Mutational Analysis of a Nanobody Against a SnoaL-like Protein

The target was a SnoaL-like domain-containing protein from Hyphomicrobiales, with the sequence: MPASTSAAHDILDLYLRGVAPATPTRVWMALHTGDPGADGTANEVSAANWPSYARQDPAAAAAIATGFSAAAGKASSNLKEMLFPENDGAGNVTITHVTIRTHLTSTTAATCKLIGTLIQPKTAEPGDQLKFKIGEVDWSVE

The starting nanobody, numbered sequentially along its chain, was: QVQLQESGGGLVQAGGSLRLSCAASGSVSSIDAMGWYRQAPGKQREFVAISGKHIVLEAGSVKGRFTISRDNAKNTVYLQMNSLEPEDTAVYYCNVETKYDEYWGQGTQVTVSA

A model of the two together, with the target as the first chain:
């Protein structure tokens, strides 16, 4: 299910109640080592396992709309590569899910909008940098 | 709880420079990121720059002219604004993120005259 609880509520309030959600000033992609849950609050990569980990900006500091394609066919895909910091931890970190957040660091449910399961997990061994190629992060809302 | 004190705004001629400061106090050990946003009259607030633990990002529209920096010992974030243009005229807001909360400064006016 790609929409978080927060995003699902945004959609319902917009179309059934005429209440527009706040427009994000920036979005960030976060990595998860397990199911984030419907709220997106679980299993994000921790500093204990990957000290230099930071969420990444899909638009690479350009205008927010340049990070993902205009929605078509109920889908949107990344237009730019995303490269995460080198894994400076002692062991492998395996990513199974990603989320789209409205804040660089906040972990609250309100700041998580999209939740995605990778088709195949990605593992960062110590010293590796994970890369998501153009088109590899593909979101659809059913 | 985090309290923010902004300073450094004002009127400047095009091509000039200003340095904004935002000092945080209170529960400062909880701060994960500090940044700057701006809002011009009649427009939505927009991202300018953010400094996190392992990432620094400046908006492409200001990259090369604006530089964010941070003094962790003083819990203070700066925005060095060079080569200012009239289009940079806005109220600039300091923003601080913690794990669970977000805090905003009161804003400081920057006006760039032609």
């Amino acid at each position: 299910m790609p929409a978080s609880t927060s995003a699902a509520h945004d959609i319902l309030d917009l179309y059934l109640r005429g209440v527009a959600p706040a427009t994000p000033t920036r979005v960030w992609m976060a990595l998860h080592t397990g199911d984030p849950g419907a709220d997106g609050t679980a299993n994000e990569v921790s500093a204990a396992n990957w000290p230099s980990y930071a969420r990444q900006d899909p638009a690479a500091a350009a205008a927010i709309a340049t990070g993902f394609s205009a929605a078509a066919g109920k889908a949107s895909s990344n237009l730019k590569e995303m490269l995460f910091p080198e894994n400076d931890g002692a062991g492998n970190v395996t990513i199974t899910h990603v989320t789209i957040r409205t804040h660089l660091t906040s972990t609250t449910a309100a700041t998580c909008k999209l939740i995605g399961t990778l088709i195949q997990p990605k593992t960062a061994e110590p010293g590796d940098q994970l890369k998501f190629k153009i088109g590899e992060v593909d979101w659809s809302v059913e | 709880q985090v309290q923010l004190q902004e300073s450094g705004g004002g009127l400047v001629q095009a091509g000039g420079s200003l340095r904004l400061s935002c000092a945080a106090s209170g529960s400062v050990s909880s701060i994960d990121a500090m940044g700057w946003y701006r809002q011009a009259p009649g427009k939505q607030r927009e991202f300018v720059a953010i400094s996190g633990k392992h990432i620094v990002l400046e908006a492409g529209s200001v990259k090369g002219r604006f530089t964010i920096s941070r003094d962790n010992a003083k819990n203070t974030v700066y925005l060095q604004m060079n080569s200012l243009e009239p289009e940079d005229t806005a109220v600039y807001y300091c923003n601080v993120e913690t794990k669970y909360d977000e805090y905003w400064g009161q804003g400081t006016q920057v006006t760039v005259s032609a």

All complexes were modelled, and the binding outcomes drawn from them were predictions rather than measurements.

In the first round, the H54K/I55L/Y100D variant was predicted to leave the binder better able to bind the target. In CDR2, K54 kept the histidine's hydrogen bond to the backbone of target P51 and its packing against P51 and S52. L55 stayed on target L104 but exchanged A54 for W28, whose broad ring suits an aliphatic partner. In CDR3, D100 only grazed target T108, where the tyrosine had rested, while the backbone of binder K99 gained a hydrogen bond to target S106. No single mutation could be credited, and the variant became the current lead.

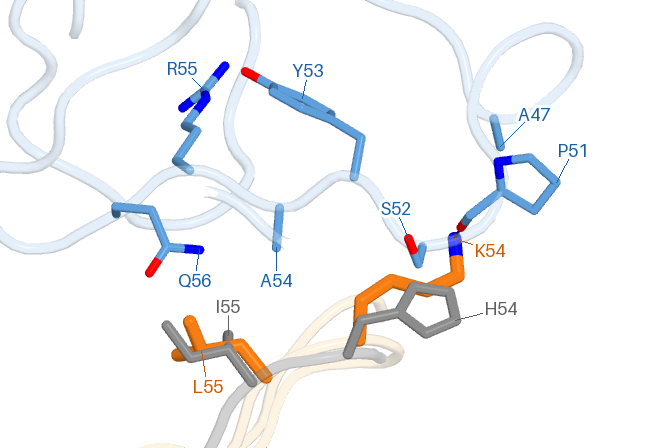
I55L and H54K beside target A47 and P51 to Q56, with old side chains in gray, new ones in orange and target residues in blue. Only one of the repeated predictions is pictured each time, with dashes for its possible hydrogen bonds; the description keeps to bonds found in a majority of the models.

In the second round's model, D32Q/E97D/T98D appeared to leave the binder far worse at binding. No reliable complex emerged. In the current lead, D32 lay against target T105, T98 brushed T105 and S106, and E97 hydrogen-bonded to the T105 side chain and the backbone of L104 and T105. Aspartate, one methylene shorter than glutamate, may have failed to reach this target loop. The mutations were discarded.

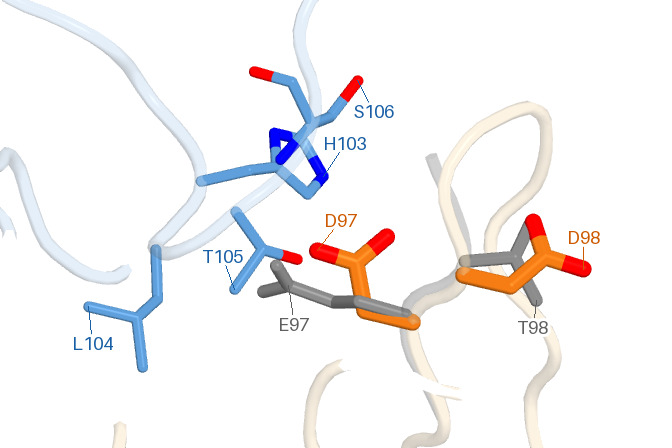
E97D and T98D laid onto the earlier pose, beside target H103 to S106.

The K54Y/T98Y/E102L form of round three was predicted to grip the target much less tightly. It could not be placed with confidence and was dropped. Leucine could not have reproduced the hydrogen bond from binder E102 to target H103, and the tyrosines may have been awkward to accommodate near target P51 and T105.

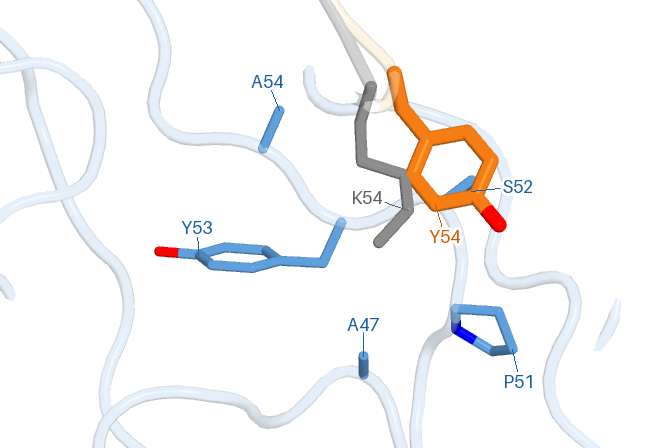
K54Y beside target A47 and P51 to A54.

In round four, A33D/L57F/A59L was expected to leave the binder far less able to bind. Its pose was uncertain, and it was rejected. Binder L57 had fitted against target W28, D57 and A61, where a rigid ring might sit poorly, and A59 had only skimmed A61. In CDR1, A33D would also have brought a charge close to the hydrophobic target L104.

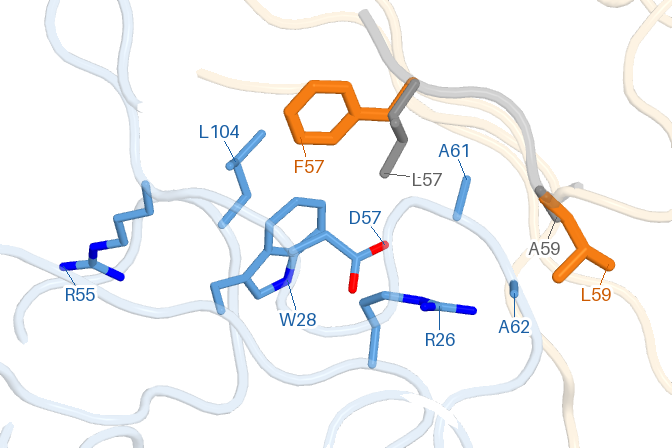
L57F and A59L laid onto the earlier pose, near target R26, W28, D57 and A61.

As modelled in round five, A33L/L57H appeared to make the binder much worse at binding. Again no dependable pose was found, and the current lead stood. Together with the previous round, this suggested that binder position 33 had little room beside target L104 and T105, that position 57 preferred leucine to a ring, or both.

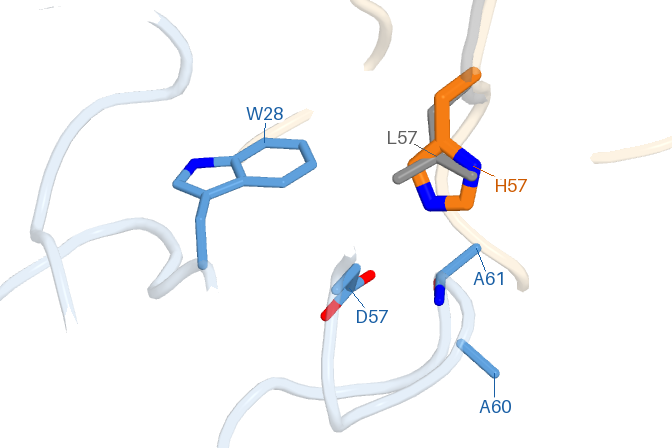
L57H laid onto the earlier pose, beside target W28, D57, A60 and A61.

The L55M/E97D/T98S form, tried in round six, was computed to hold the target far less tightly. It lacked a convincing pose and was set aside. Each mutation was chemically conservative, but together they altered the leucine lying against target W28 and L104 and shortened the glutamate bonded to L104 and T105. Preserving charge and polarity was apparently not enough.

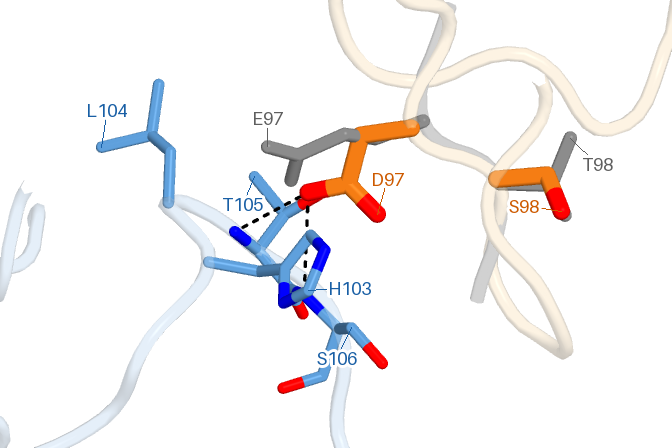
E97D and T98S beside target H103 to S106.

In round seven, the L55M/A59Y variant was predicted to be less able to bind. M55 retained target L104 but lost W28, and framework R45 of the binder lost contact with target T25. Y59 spread across target A61, A62 and A63, where alanine had hardly reached A61. The added surface apparently did not repay the lost packing, and neither mutation was kept.

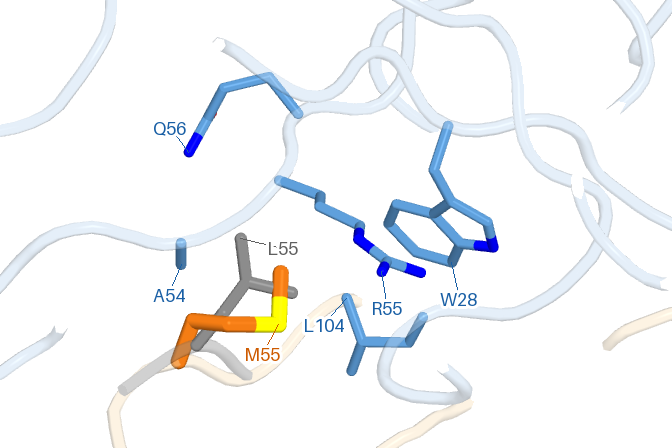
L55M among target W28, A54, R55, Q56 and L104.

In the model for round eight, G52Y/K99P appeared to leave the binder far better at binding. Where glycine had scarcely met target L104, Y52 packed against A54, L104 and T105, plausibly filling a space between two target loops. P99 kept backbone hydrogen bonding to target T107, though not S106, and may have stiffened CDR3. Binder K53 gained hydrogen bonds to the backbone of target P51 and Y53, as did binder E97 to that of S106, although K54 left target S52 and L55 left target W28. The mutations, never tested separately, both entered the current lead.

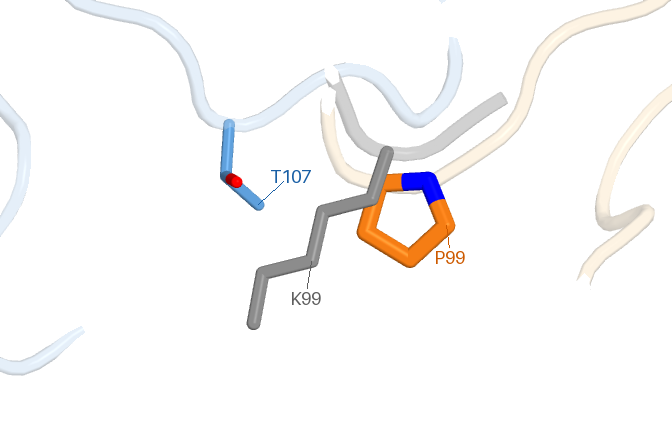
K99P beside target T107.

The L55V/E97D/P99G form of round nine was predicted to grip much less tightly than this new lead. No trustworthy complex was obtained, and it was abandoned. The shorter side chains may have withdrawn from target L104 and its loop, while glycine may have loosened the backbone that had bonded to target T107.

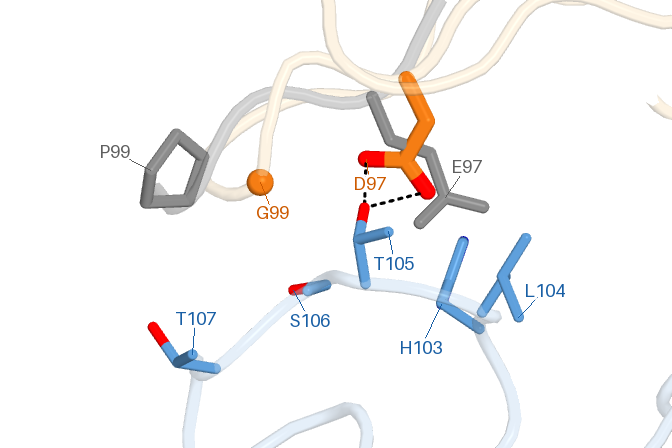
E97D and P99G beside target H103 to T107.

In round ten, L55P/V56P/E102D was expected to leave the binder less able to bind. P55 lost the contact with target L104, and position 56 had no stable contact before or after. D102 preserved both the hydrogen bond and the packing with target H103, so the cost more plausibly lay in CDR2, which consecutive prolines could distort. The current lead was unchanged.

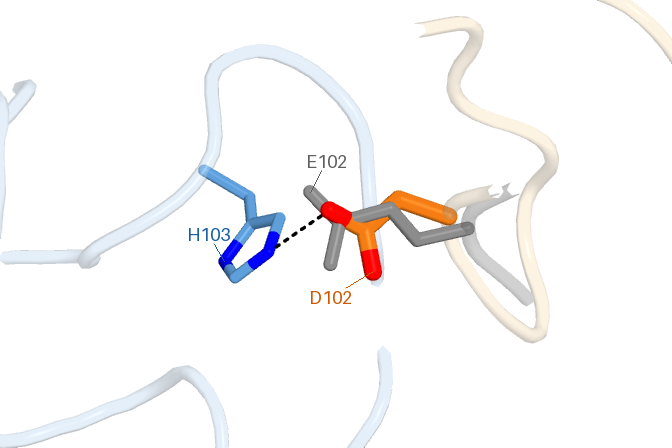
E102D beside target H103.

When modelled in round eleven, D32Y/Y52S/L57G appeared to make the binder far worse at binding. It found no well-defined position and was not retained. Serine and glycine removed much of the binder surface that had met target A54, L104, W28 and A61, a loss that a larger residue at position 32, near target T105, seemed unable to offset.

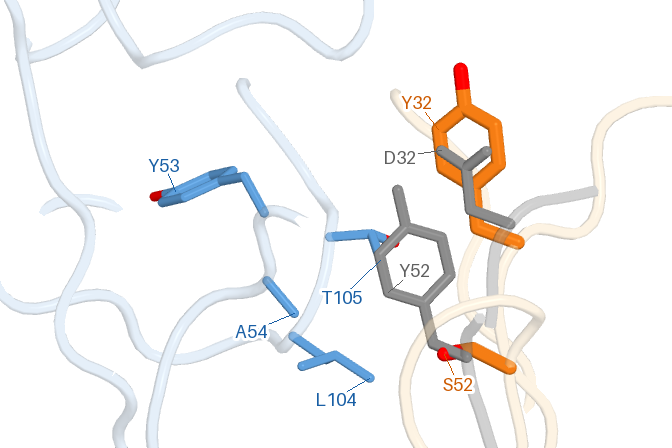
Y52S and D32Y beside target Y53, A54, L104 and T105.

The I31D/D101P form of round twelve was predicted to grip the target more tightly. Neither position made lasting contact with the target before or after, so the effect was presumably indirect, perhaps through proline reshaping CDR3. Binder L55 regained target W28, D100 formed a hydrogen bond to target S106, and P99 traded its backbone bonding with target T107 for packing against T105, which binder D32 released. This variant became the current lead.

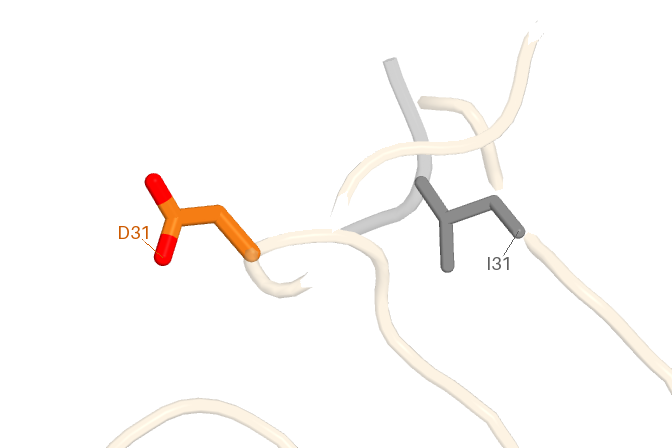
I31D with the old binder laid onto the new pose and no target residue close enough to be drawn.

In round thirteen, the E58I/P99H variant was computed to be less able to bind. Position 58 remained at the fringe of target A61, while H99 added hydrogen bonds to target T105 and S106. However, binder E97 lost its bond to the S106 backbone, and binder I50 and L55 both parted from target W28. The new polar contacts may have come at the expense of the wider fit, and the variant was dropped.

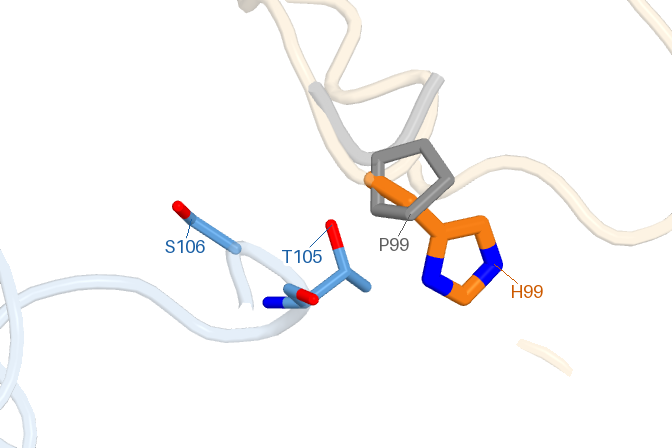
P99H beside target T105 and S106.

In the model for round fourteen, A33L/E58Q/E97Q appeared to leave the binder much worse at binding. Its placement was unresolved, and it was rejected. Glutamine has the reach of glutamate but lacks the charge that favors bonding to backbone amides such as those of target L104 to S106. Crowding by binder L33 was an equally possible cause.

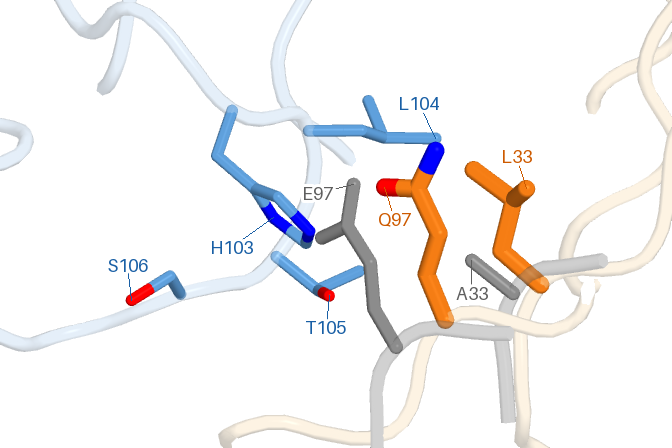
E97Q and A33L beside target H103 to S106.

The K53W/A59V/P99T form of round fifteen was expected to hold the target far less tightly. It gave no credible pose and was not carried forward. Tryptophan was unlikely to replace the hydrogen bonds from the flexible lysine to the backbone of target P51 and Y53, and threonine removed the proline ring that had rested on target T105.

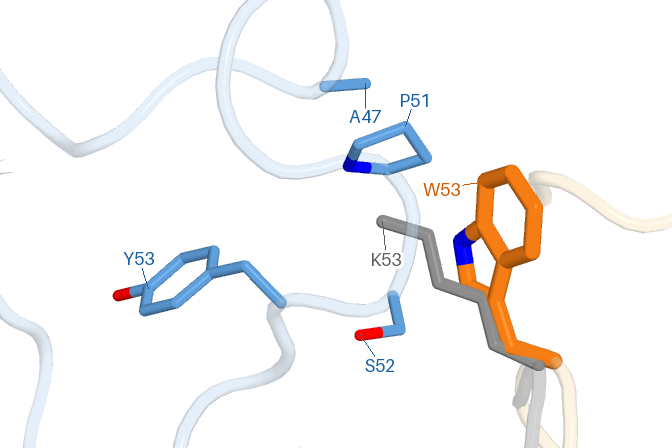
K53W laid onto the earlier pose, beside target A47, P51, S52 and Y53.

In round sixteen, Y52F/A59L/E97S was predicted to leave the binder far less able to bind. F52 kept the tyrosine's packing partners, and L59 only brushed target R26 and A61. S97 still bonded to the side chain of target T105, but lost H103 and the backbone of L104 to S106. Binder Y37 also left target T25, and I50 and L55 left target W28. Loss of the glutamate seemed the likeliest cause, though it was not isolated, and the current lead stood.

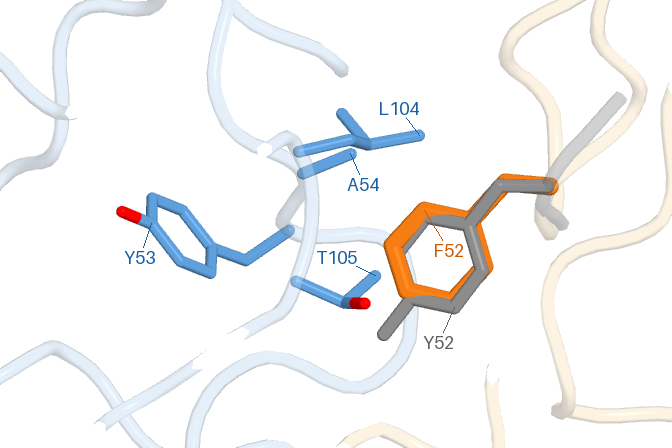
Y52F beside target Y53, A54, L104 and T105.

As modelled in round seventeen, I50L/E58Y appeared to make the binder much worse at binding. L50 still met target W28 and L104, and Y58 hardly reached target A61, but binder L55 lost both W28 and L104. Altered branching at position 50 may have displaced L55, although the contacts did not fully explain so large a decline. Both mutations were discarded.

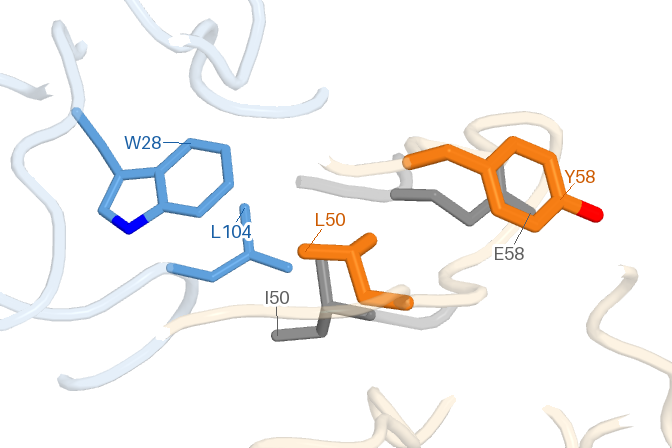
I50L and E58Y with target W28 and L104.

The best design was therefore that of round twelve, which carried I31D/G52Y/H54K/I55L/K99P/Y100D/D101P and was predicted to bind far better than the starting nanobody, through a confidently modelled interface. Its sequence was: QVQLQESGGGLVQAGGSLRLSCAASGSVSSDDAMGWYRQAPGKQREFVAISYKKLVLEAGSVKGRFTISRDNAKNTVYLQMNSLEPEDTAVYYCNVETPDPEYWGQGTQVTVSA

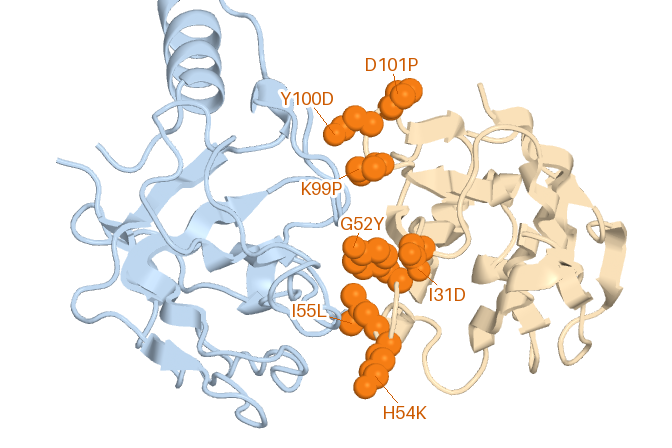
The final complex, with the target in pale blue, the binder in pale orange and side chains that differ from the start as orange spheres.

Overall, the predictions favored a binder that covered target W28 and L104 with closely fitted aliphatic side chains, I50, L55 and L57, and bridged target A54, L104 and T105 with an aromatic ring at position 52. Around this core they favored polar groups directed at the target's loops: a full-length glutamate at 97 for the backbone of L104 to S106, lysine at 53 for the backbone of P51 and Y53, aspartate at 100 for S106 and T107, and an acid at 102 for H103. Framework Y37, F47 and G60 of the binder completed the interface at target T25, R26 and A61, respectively, and prolines at binder positions 99 and 101 accompanied predicted gains.

The predictions disfavored variants that shortened or neutralized binder E97, enlarged A33, removed the ring at 52, or replaced I50, K53, L55, L57 or P99, and added bulk at 58 or 59 never accompanied an improvement. Because every round combined mutations, these preferences remained inferences, but they suggested that even conservative exchanges were best avoided at positions 50, 55 and 97.